The binder covers a patch of Exosporium leader peptide made up of several strands and nearby loops. The strands offer hydrophobic side chains, polar and acidic residues and accessible backbone, while the loops add proline, leucine, phenylalanine and valine. The binder is a nanobody of 121 residues, and its variants are ranked here one after another, each against the running best. Structures and binding changes alike come from computational prediction, not from laboratory measurement.

The target sequence is: MGVFLDMRTSENSGSVGAPGLPLSESPEPFGVIGLQTQGVINPIITFNGTVGVTGELGDTFVVEIVRGFVYDPFFIIYRAEGTVGQNGGAEFHSFTAQDLTAPPALENVYTSFISGVSTAVRTGPEMFYGIAATN

The starting design is: QVQLVESGGGMVQPGGSLRLSCAASGFTGGIVFESWVRRAPGKGPEWVSTIVVSNGFTSYADSVKGRFTISRDNAKNTLYLQMNSLKPEDTALYYCARSERGGYGLDFEHWGQGTQVTVSS

A model of the two together, with the target as the first chain:
């Protein structure tokens, strides 16, 4: 039986219009959470999030979740590529992810990142949350 | 435009406490990281602590964990650093800094003027 440990949320924008920043080829954070996992061995950690992107047809972007505060490719636990499907239209990409190999810790930190071509813009919404449980 | 103004520095004996404040104004969008960075005499800048404005997530350098607490009063747009069990090694000019694109190193877009903390026996 799953037993709840913690839930943390990170929201930059709940609607279209923010942050309004062009994408960068270098990953930029859009959420950070510190799940209080209490030293549990093999915690069950799940994530949901949404990013909004506006760009030109075929523009690419990447969403990643990193175990930790700082971007480090070694600690990527989720990576998804997307493409803009229409010129100038606002698009929303929602994702679900999980980390079933997290080490035991009092706190497991996760940061979500977005990168992509600079012709695309982070038009929002931007939100990211996680839930930790144990058996 | 973003403006950051630190206060609360001063002289204190080892083992003492101080609370630094940083009044913030302006906003540019994105996820907002507010941090304390210190520069000791003859040394380069050292990241101390970060808080994420939207959800209160905090992170600390190992050298200050358990002694310093970062906090923010969002209604007052004011960042704080509560410094306890101060050591001579904590003597430094303390800056508040803000980033909206990635602010967990020393690569911040906005900096305050700094406030001096001196810990002397």
């Amino acid at each position: 039986m799953g037993v709840f440990l913690d839930m943390r949320t990170s929201e930059n924008s709940g609607s279209v219009g923010a942050p309004g920043l062009p994408l960068s080829e270098s990953p930029e954070p859009f959420g950070v959470i510190g799940l209080q996992t209490q030293g549990v061995i093999n915690p069950i950690i799940t994530f949901n999030g949404t990013v909004g992107v506006t760009g030109e047809l075929g523009d690419t972007f990447v969403v990643e979740i990193v175990r930790g505060f700082v971007y480090d490719p070694f600690f990527i636990i989720y990576r998804a590529e997307g493409t803009v499907g229409q010129n100038g239209g606002a698009e929303f990409h929602s994702f679900t992810a999980q980390d079933l190999t997290a080490p035991p810790a009092l706190e497991n930190v996760y940061t979500s990142f977005i990168s992509g071509v600079s012709t695309a813009v982070r038009t929002g919404p931007e939100m990211f949350y996680g839930i930790a449980a144990t058996n | 435009q973003v403006q950051l103004v630190e206060s609360g520095g001063g002289m204190v004996q080892p083992g003492g406490s101080l609370r630094l404040s940083c009044a913030a104004s302006g906003f540019t969008g994105g996820i907002v990281f507010e941090s304390w960075v210190r520069r000791a005499p003859g040394k380069g800048p050292e990241w101390v602590s970060t808080i994420v404005v939207s959800n209160g997530f905090t992170s600390y350098a190992d050298s200050v964990k358990g002694r310093f607490t970062i906090s923010r009063d969002n209604a007052k747009n004011t960042l704080y650093l509560q410094m306890n069990s101060l050591k001579p090694e904590d003597t430094a000019l303390y800056y508040c800094a803000r980033s909206e694109r990635g602010g967990y190193g020393l690569d911040f877009e906005h900096w305050g003027q700094g406030t001096q903390v001196t810990v002397s026996s």

Residues are numbered sequentially along each chain, not by an antibody scheme. All three of the binder's complementarity-determining regions (CDRs) meet the target. In CDR1, I31 rests on target N12, F30 and G31, and F33 on target P29, V32 and F69. In CDR2, T50 meets target F69, V52 meets target V32, N55 hydrogen-bonds to the target's backbone, and F57 spans strand and loop residues. In CDR3, R101 pairs with target E28, and Y104 lies against target F69 and V70.

The first design carries F57T. In CDR2, the original phenylalanine lies across target V32, I33, G34, F69 and V109. In predicted binding, the F57T variant falls far below the starting design. It cannot be placed on the target with confidence, so its contacts are unknown. A small, partly polar threonine is probably unable to cover so broad a hydrophobic surface.

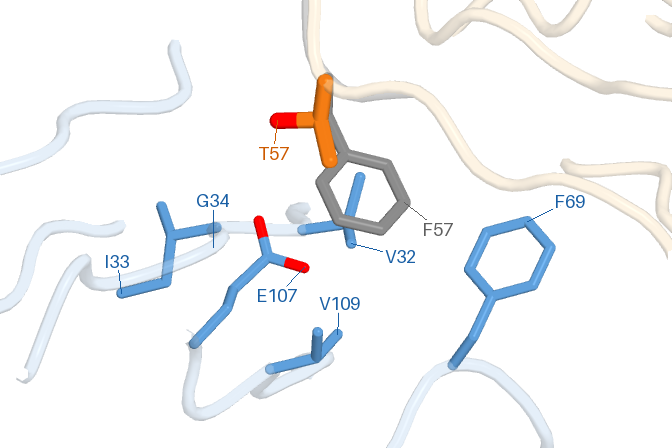
F57T is laid onto the earlier design's pose, with the old side chain in gray, the new one in orange and target V32, I33, G34, F69, E107 and V109 in blue. Dashes in these pictures mark polar contacts in a single prediction; the text counts only contacts that most of the models share.

The mutation I31Y replaces the CDR1 isoleucine that sits against target N12, F30 and G31. With I31Y in place, binding is predicted to be much weaker than for the running best. No reliable complex emerges. Because target G31 has no side chain, the binder can approach the strand closely here, which may leave too little room for a tyrosine ring.

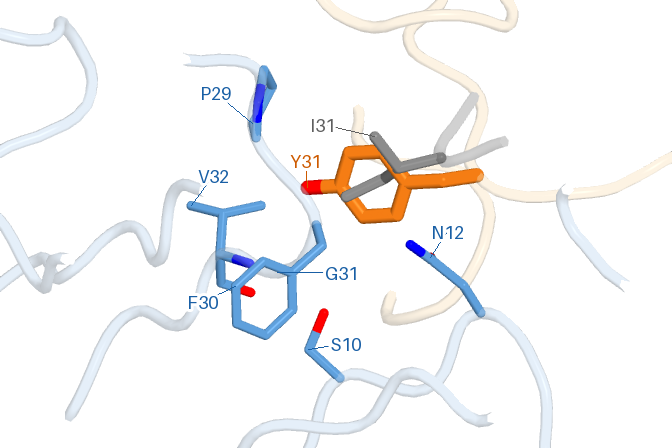
I31Y is laid onto the earlier design's pose, near target N12, F30, G31 and V32.

In CDR2, N55Q lengthens a residue that hydrogen-bonds to the backbone of target T9 and V32. The computed verdict on N55Q is that binding worsens greatly, and the binder's position becomes uncertain. Glutamine keeps the amide but holds it one methylene farther out. Backbone partners in strands have little freedom to adjust, so the added reach plausibly spoils the bonding geometry.

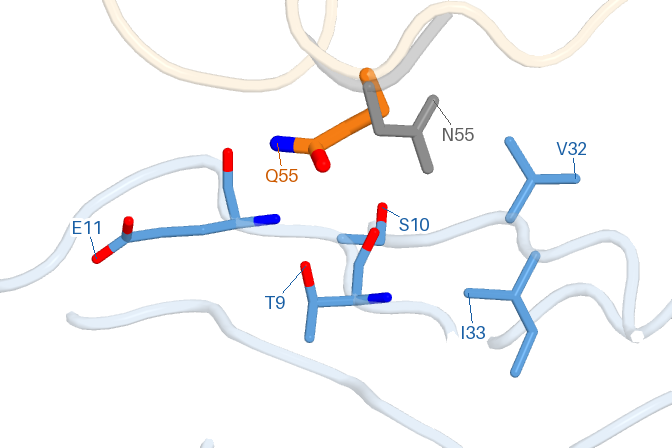
N55Q is superposed on the earlier design's pose, beside target T9, S10, E11, V32 and I33.

The next design, R101D, reverses the charge of the CDR3 arginine that lies along target E28 and forms a salt bridge with it. The predicted outcome of R101D is a large loss of binding. There is no dependable structure to inspect, but a likely explanation is that aspartate both removes the bridge and brings a negative charge toward the glutamate.

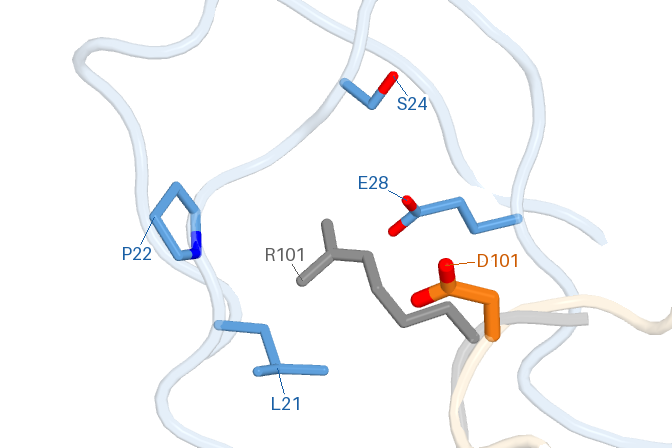
R101D is laid onto the earlier design's pose, with target L21, P22, S24 and E28.

With S59L, a CDR2 serine that only grazes target F69 becomes leucine. Carrying S59L, the nanobody is expected to be a far weaker binder than the running best. Its placement is unresolved. Leucine often suits an aromatic neighbor, so the result suggests that space is limited or that the serine hydroxyl matters, although the contacts do not establish either.

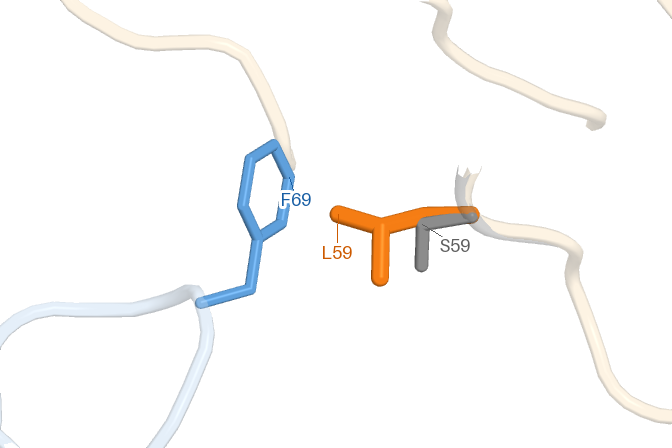
S59L is shown on the earlier design's pose, next to target F69.

Another design introduces F57I, at the ring that covers target V32, I33, G34, F69 and V109. Swapped into the running best, F57I severely impairs modelled binding, and no trustworthy arrangement of the two chains results. Isoleucine is strongly hydrophobic, so that property alone appears insufficient. The site probably needs the reach and flat face of phenylalanine.

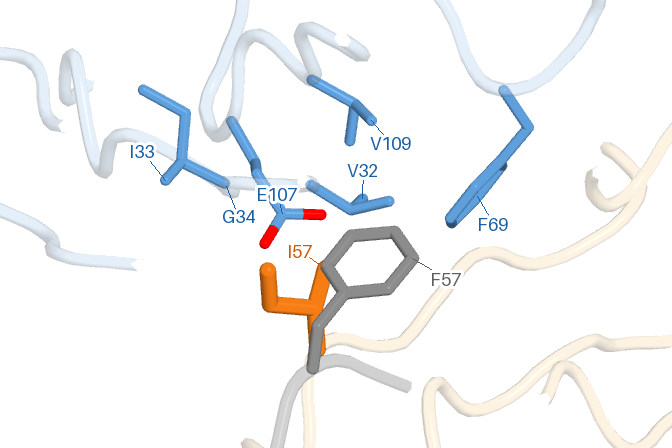
F57I is shown among target V32, I33, G34, F69, E107 and V109.

In CDR3, E100W replaces a glutamate that makes only glancing contact with target L21. The E100W variant outperforms the starting design in predicted binding and becomes the running best. The tryptophan settles against target L21 and E28. Its broad ring probably buries part of the leucine, and removing a negative charge near target E28 may help as well.

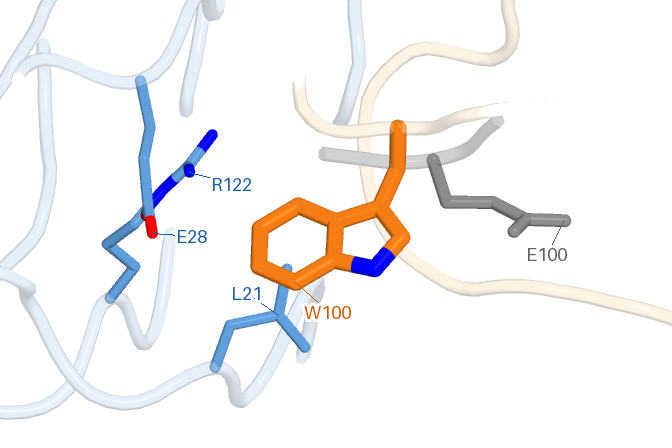
E100W is shown with target L21, E28 and R122.

On this background, G29P changes a CDR1 glycine that brushes the target loop residues P19 and L21. With G29P in place, computed binding is stronger than for the running best, and the mutation is carried forward with E100W. The new proline fits against both loop residues, and binder I31 gains contact with target V32. Proline supplies a compact nonpolar surface and restricts the backbone, so it may also hold CDR1 in a favorable shape.

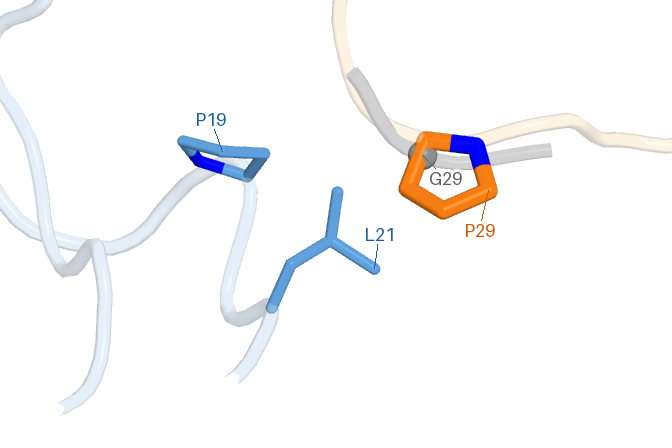
G29P is shown beside target P19 and L21.

The mutation P29F exchanges that binder proline, seated on target P19 and L21, for phenylalanine. The verdict on P29F is worsened predicted binding. The phenylalanine still rests on target P19 but no longer on L21, and binder I31 loses its contact with target V32. Shape or backbone restraint therefore seems to count for more here than hydrophobic bulk.

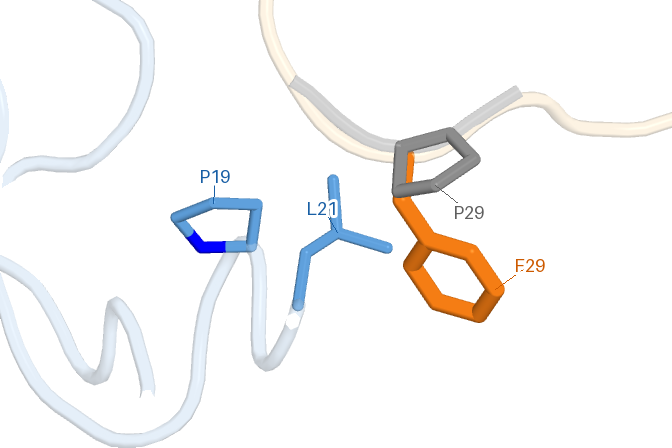
The binder's P29F is shown beside target P19 and L21.

The following design combines F57P and R101E. In the running best, F57 covers its usual patch around target V32 and F69, while R101 now only skims target E28 and P29. The modelled outcome of the pair is a large loss of binding, with no credible placement of the binder. Proline removes the aromatic ring and may distort CDR2, and glutamate may be repelled by target E28, but the two effects cannot be separated.

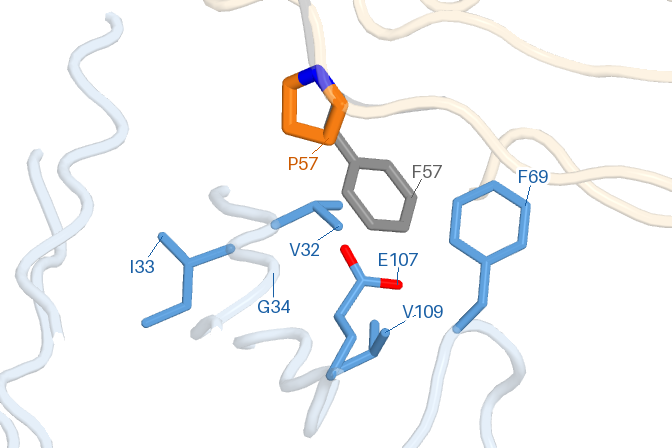
F57P is laid onto the earlier design's pose, among target V32, I33, G34, F69, E107 and V109.

W100E restores glutamate where the binder's tryptophan lies against target L21 and E28. Carrying W100E, the nanobody is predicted to be a much weaker binder than the running best. It shifts on the target, the glutamate scarcely reaches target P29, and binder I31 parts from target V32. This agrees with the forward mutation and suggests that contact at position 100 helps to seat the whole binder.

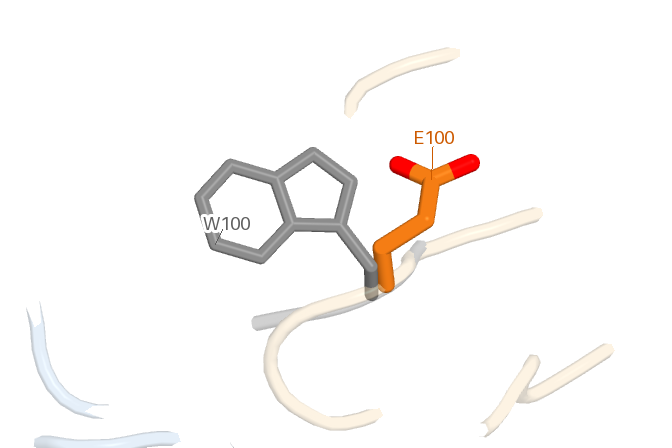
W100E is shown with the old binder laid onto the new pose and no target residue close enough to be drawn.

Two neighboring CDR1 positions change together in P29F and G30I. Beforehand, the binder's proline rests on target P19 and L21, and its glycine lightly touches target N12, P19 and L21. Swapped into the running best, the pair sharply impairs predicted binding. The isoleucine meets target N12, but the phenylalanine retains only a marginal contact with target L21, and binder I31 again loses target V32. The drop exceeds that for P29F alone, so in this setting position 30 may need glycine's small size or backbone freedom.

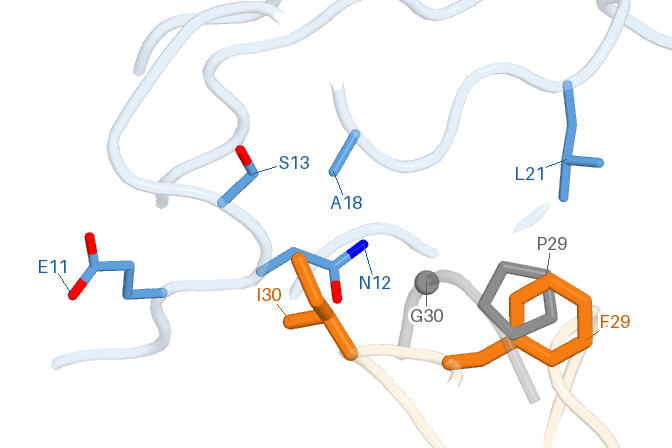
G30I and P29F are shown with the old binder laid onto the new pose, near target E11, N12, S13, A18 and L21.

In CDR3, W100R is paired with G102F. The tryptophan lies on target L21 and E28, whereas the glycine just reaches target P29. The double variant's predicted binding surpasses that of the running best, and both mutations are kept alongside G29P. Binder R100 maintains contact with target L21, and F102 lies against target F69 and V70. Binder R101 also settles onto target P29, while Y104 gives up target F69. The new ring plausibly covers the hydrophobic loop well, and arginine offers a long aliphatic stem and a charge compatible with target E28, but neither mutation can be credited alone.

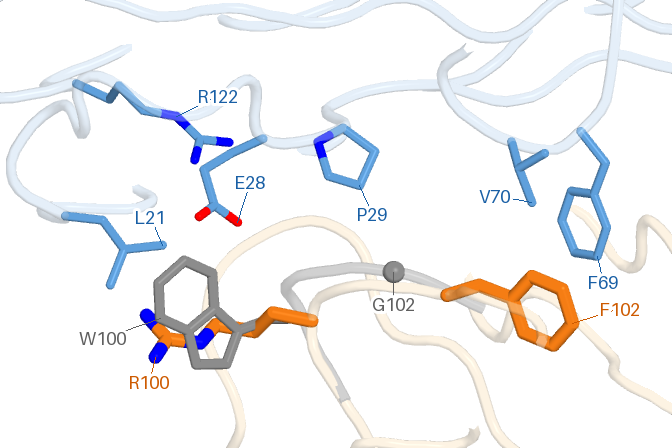
W100R and G102F are shown with target L21, E28, P29, F69, V70 and R122.

The next design joins F57W, at the ring spanning target V32, I33, G34, F69 and V109, with G103K, at a CDR3 glycine that grazes target V70. With both in place, binding is computed to be weaker than for the running best. The tryptophan keeps target V32, F69 and V109 and adds a hydrogen bond to E107, but leaves I33 and G34. The lysine finds no lasting partner on the target. The larger ring may fit the strand less well, or CDR3 may miss its glycine, and the new hydrogen bond evidently does not compensate.

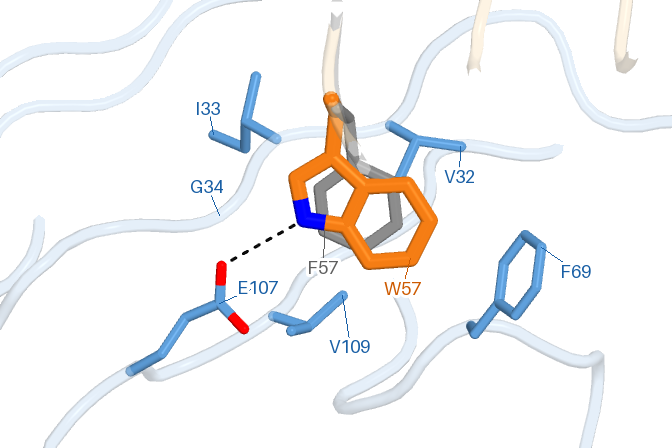
F57W is shown among target V32, I33, G34, F69, E107 and V109.

F57V puts valine in place of the same phenylalanine, over the patch around target V32 and F69. The computed verdict on F57V is greatly worsened binding. Valine reaches target V32, I33 and F69 but not G34 or V109. Elsewhere in the binder, I31 trades its packing on target V32 for N12, T50 loses target F69, and R101 loses target P29. A short side chain here thus appears to disturb all three CDRs.

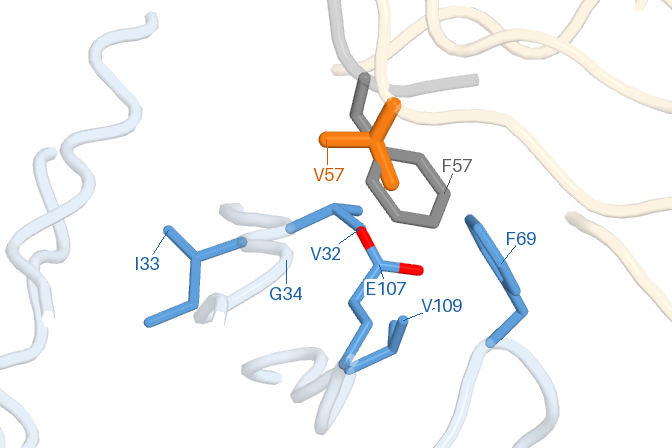
F57V is shown among target V32, I33, G34, F69, E107 and V109.

A related design combines F57V with G103Y, replacing both the ring on that patch and the glycine at the edge of target V70. The predicted outcome is a large loss of binding. Valine now rests only on target I33 and F69, and the tyrosine makes no persistent contact. Binder I31 again exchanges target V32 for N12, binder P29 loses target P19, and binder T50 loses target F69. Since F57V is very costly alone, it could account for the result, and the added tyrosine does not rescue it.

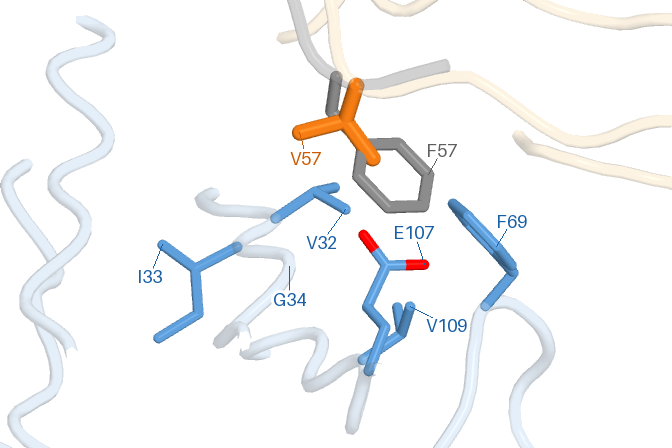
F57V is shown with target V32, I33, G34, F69, E107 and V109.

The best design overall carries G29P, E100R and G102F relative to the start, position 100 having passed through tryptophan. Its predicted binding is far better than that of the starting design, and its interface is modelled with confidence.

Its sequence is: QVQLVESGGGMVQPGGSLRLSCAASGFTPGIVFESWVRRAPGKGPEWVSTIVVSNGFTSYADSVKGRFTISRDNAKNTLYLQMNSLKPEDTALYYCARSRRFGYGLDFEHWGQGTQVTVSS

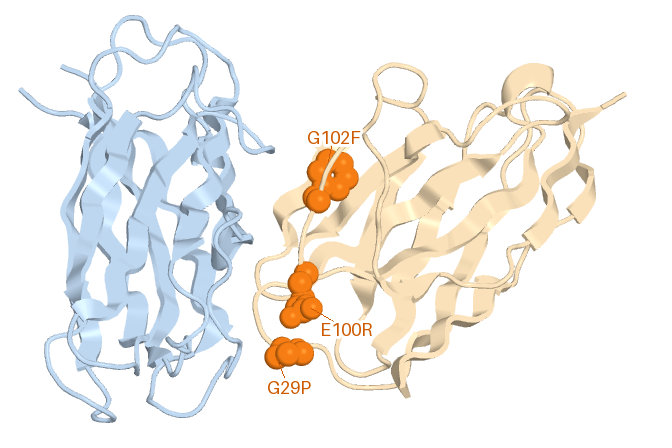
The whole final complex is shown with the target in pale blue, the binder in pale orange and the side chains that differ from the start as orange spheres.

Taken together, the predictions favor a binder that covers the hydrophobic surface around target V32 and F69 with phenylalanine at position 57, supported by binder F33, T50, V52 and a small S59. They favor close fits along the strands: isoleucine at binder position 31, whose backbone hydrogen-bonds to target N12 in the best design, asparagine at 55 for the target's backbone, and arginine at 101 for target E28. At the target's loops, they favor proline at binder position 29 against target P19 and L21, and a large, non-acidic side chain at 100 against target L21, best of all arginine in combination with phenylalanine at 102 on target F69 and V70. They disfavor smaller side chains at binder position 57, added bulk or length at 29, 31, 55 and 59, and acidic residues at 100 or 101. Tryptophan at 57 and replacements of the glycines at 30 and 103 also appear only in designs with weaker predicted binding, though that evidence rests on paired mutations.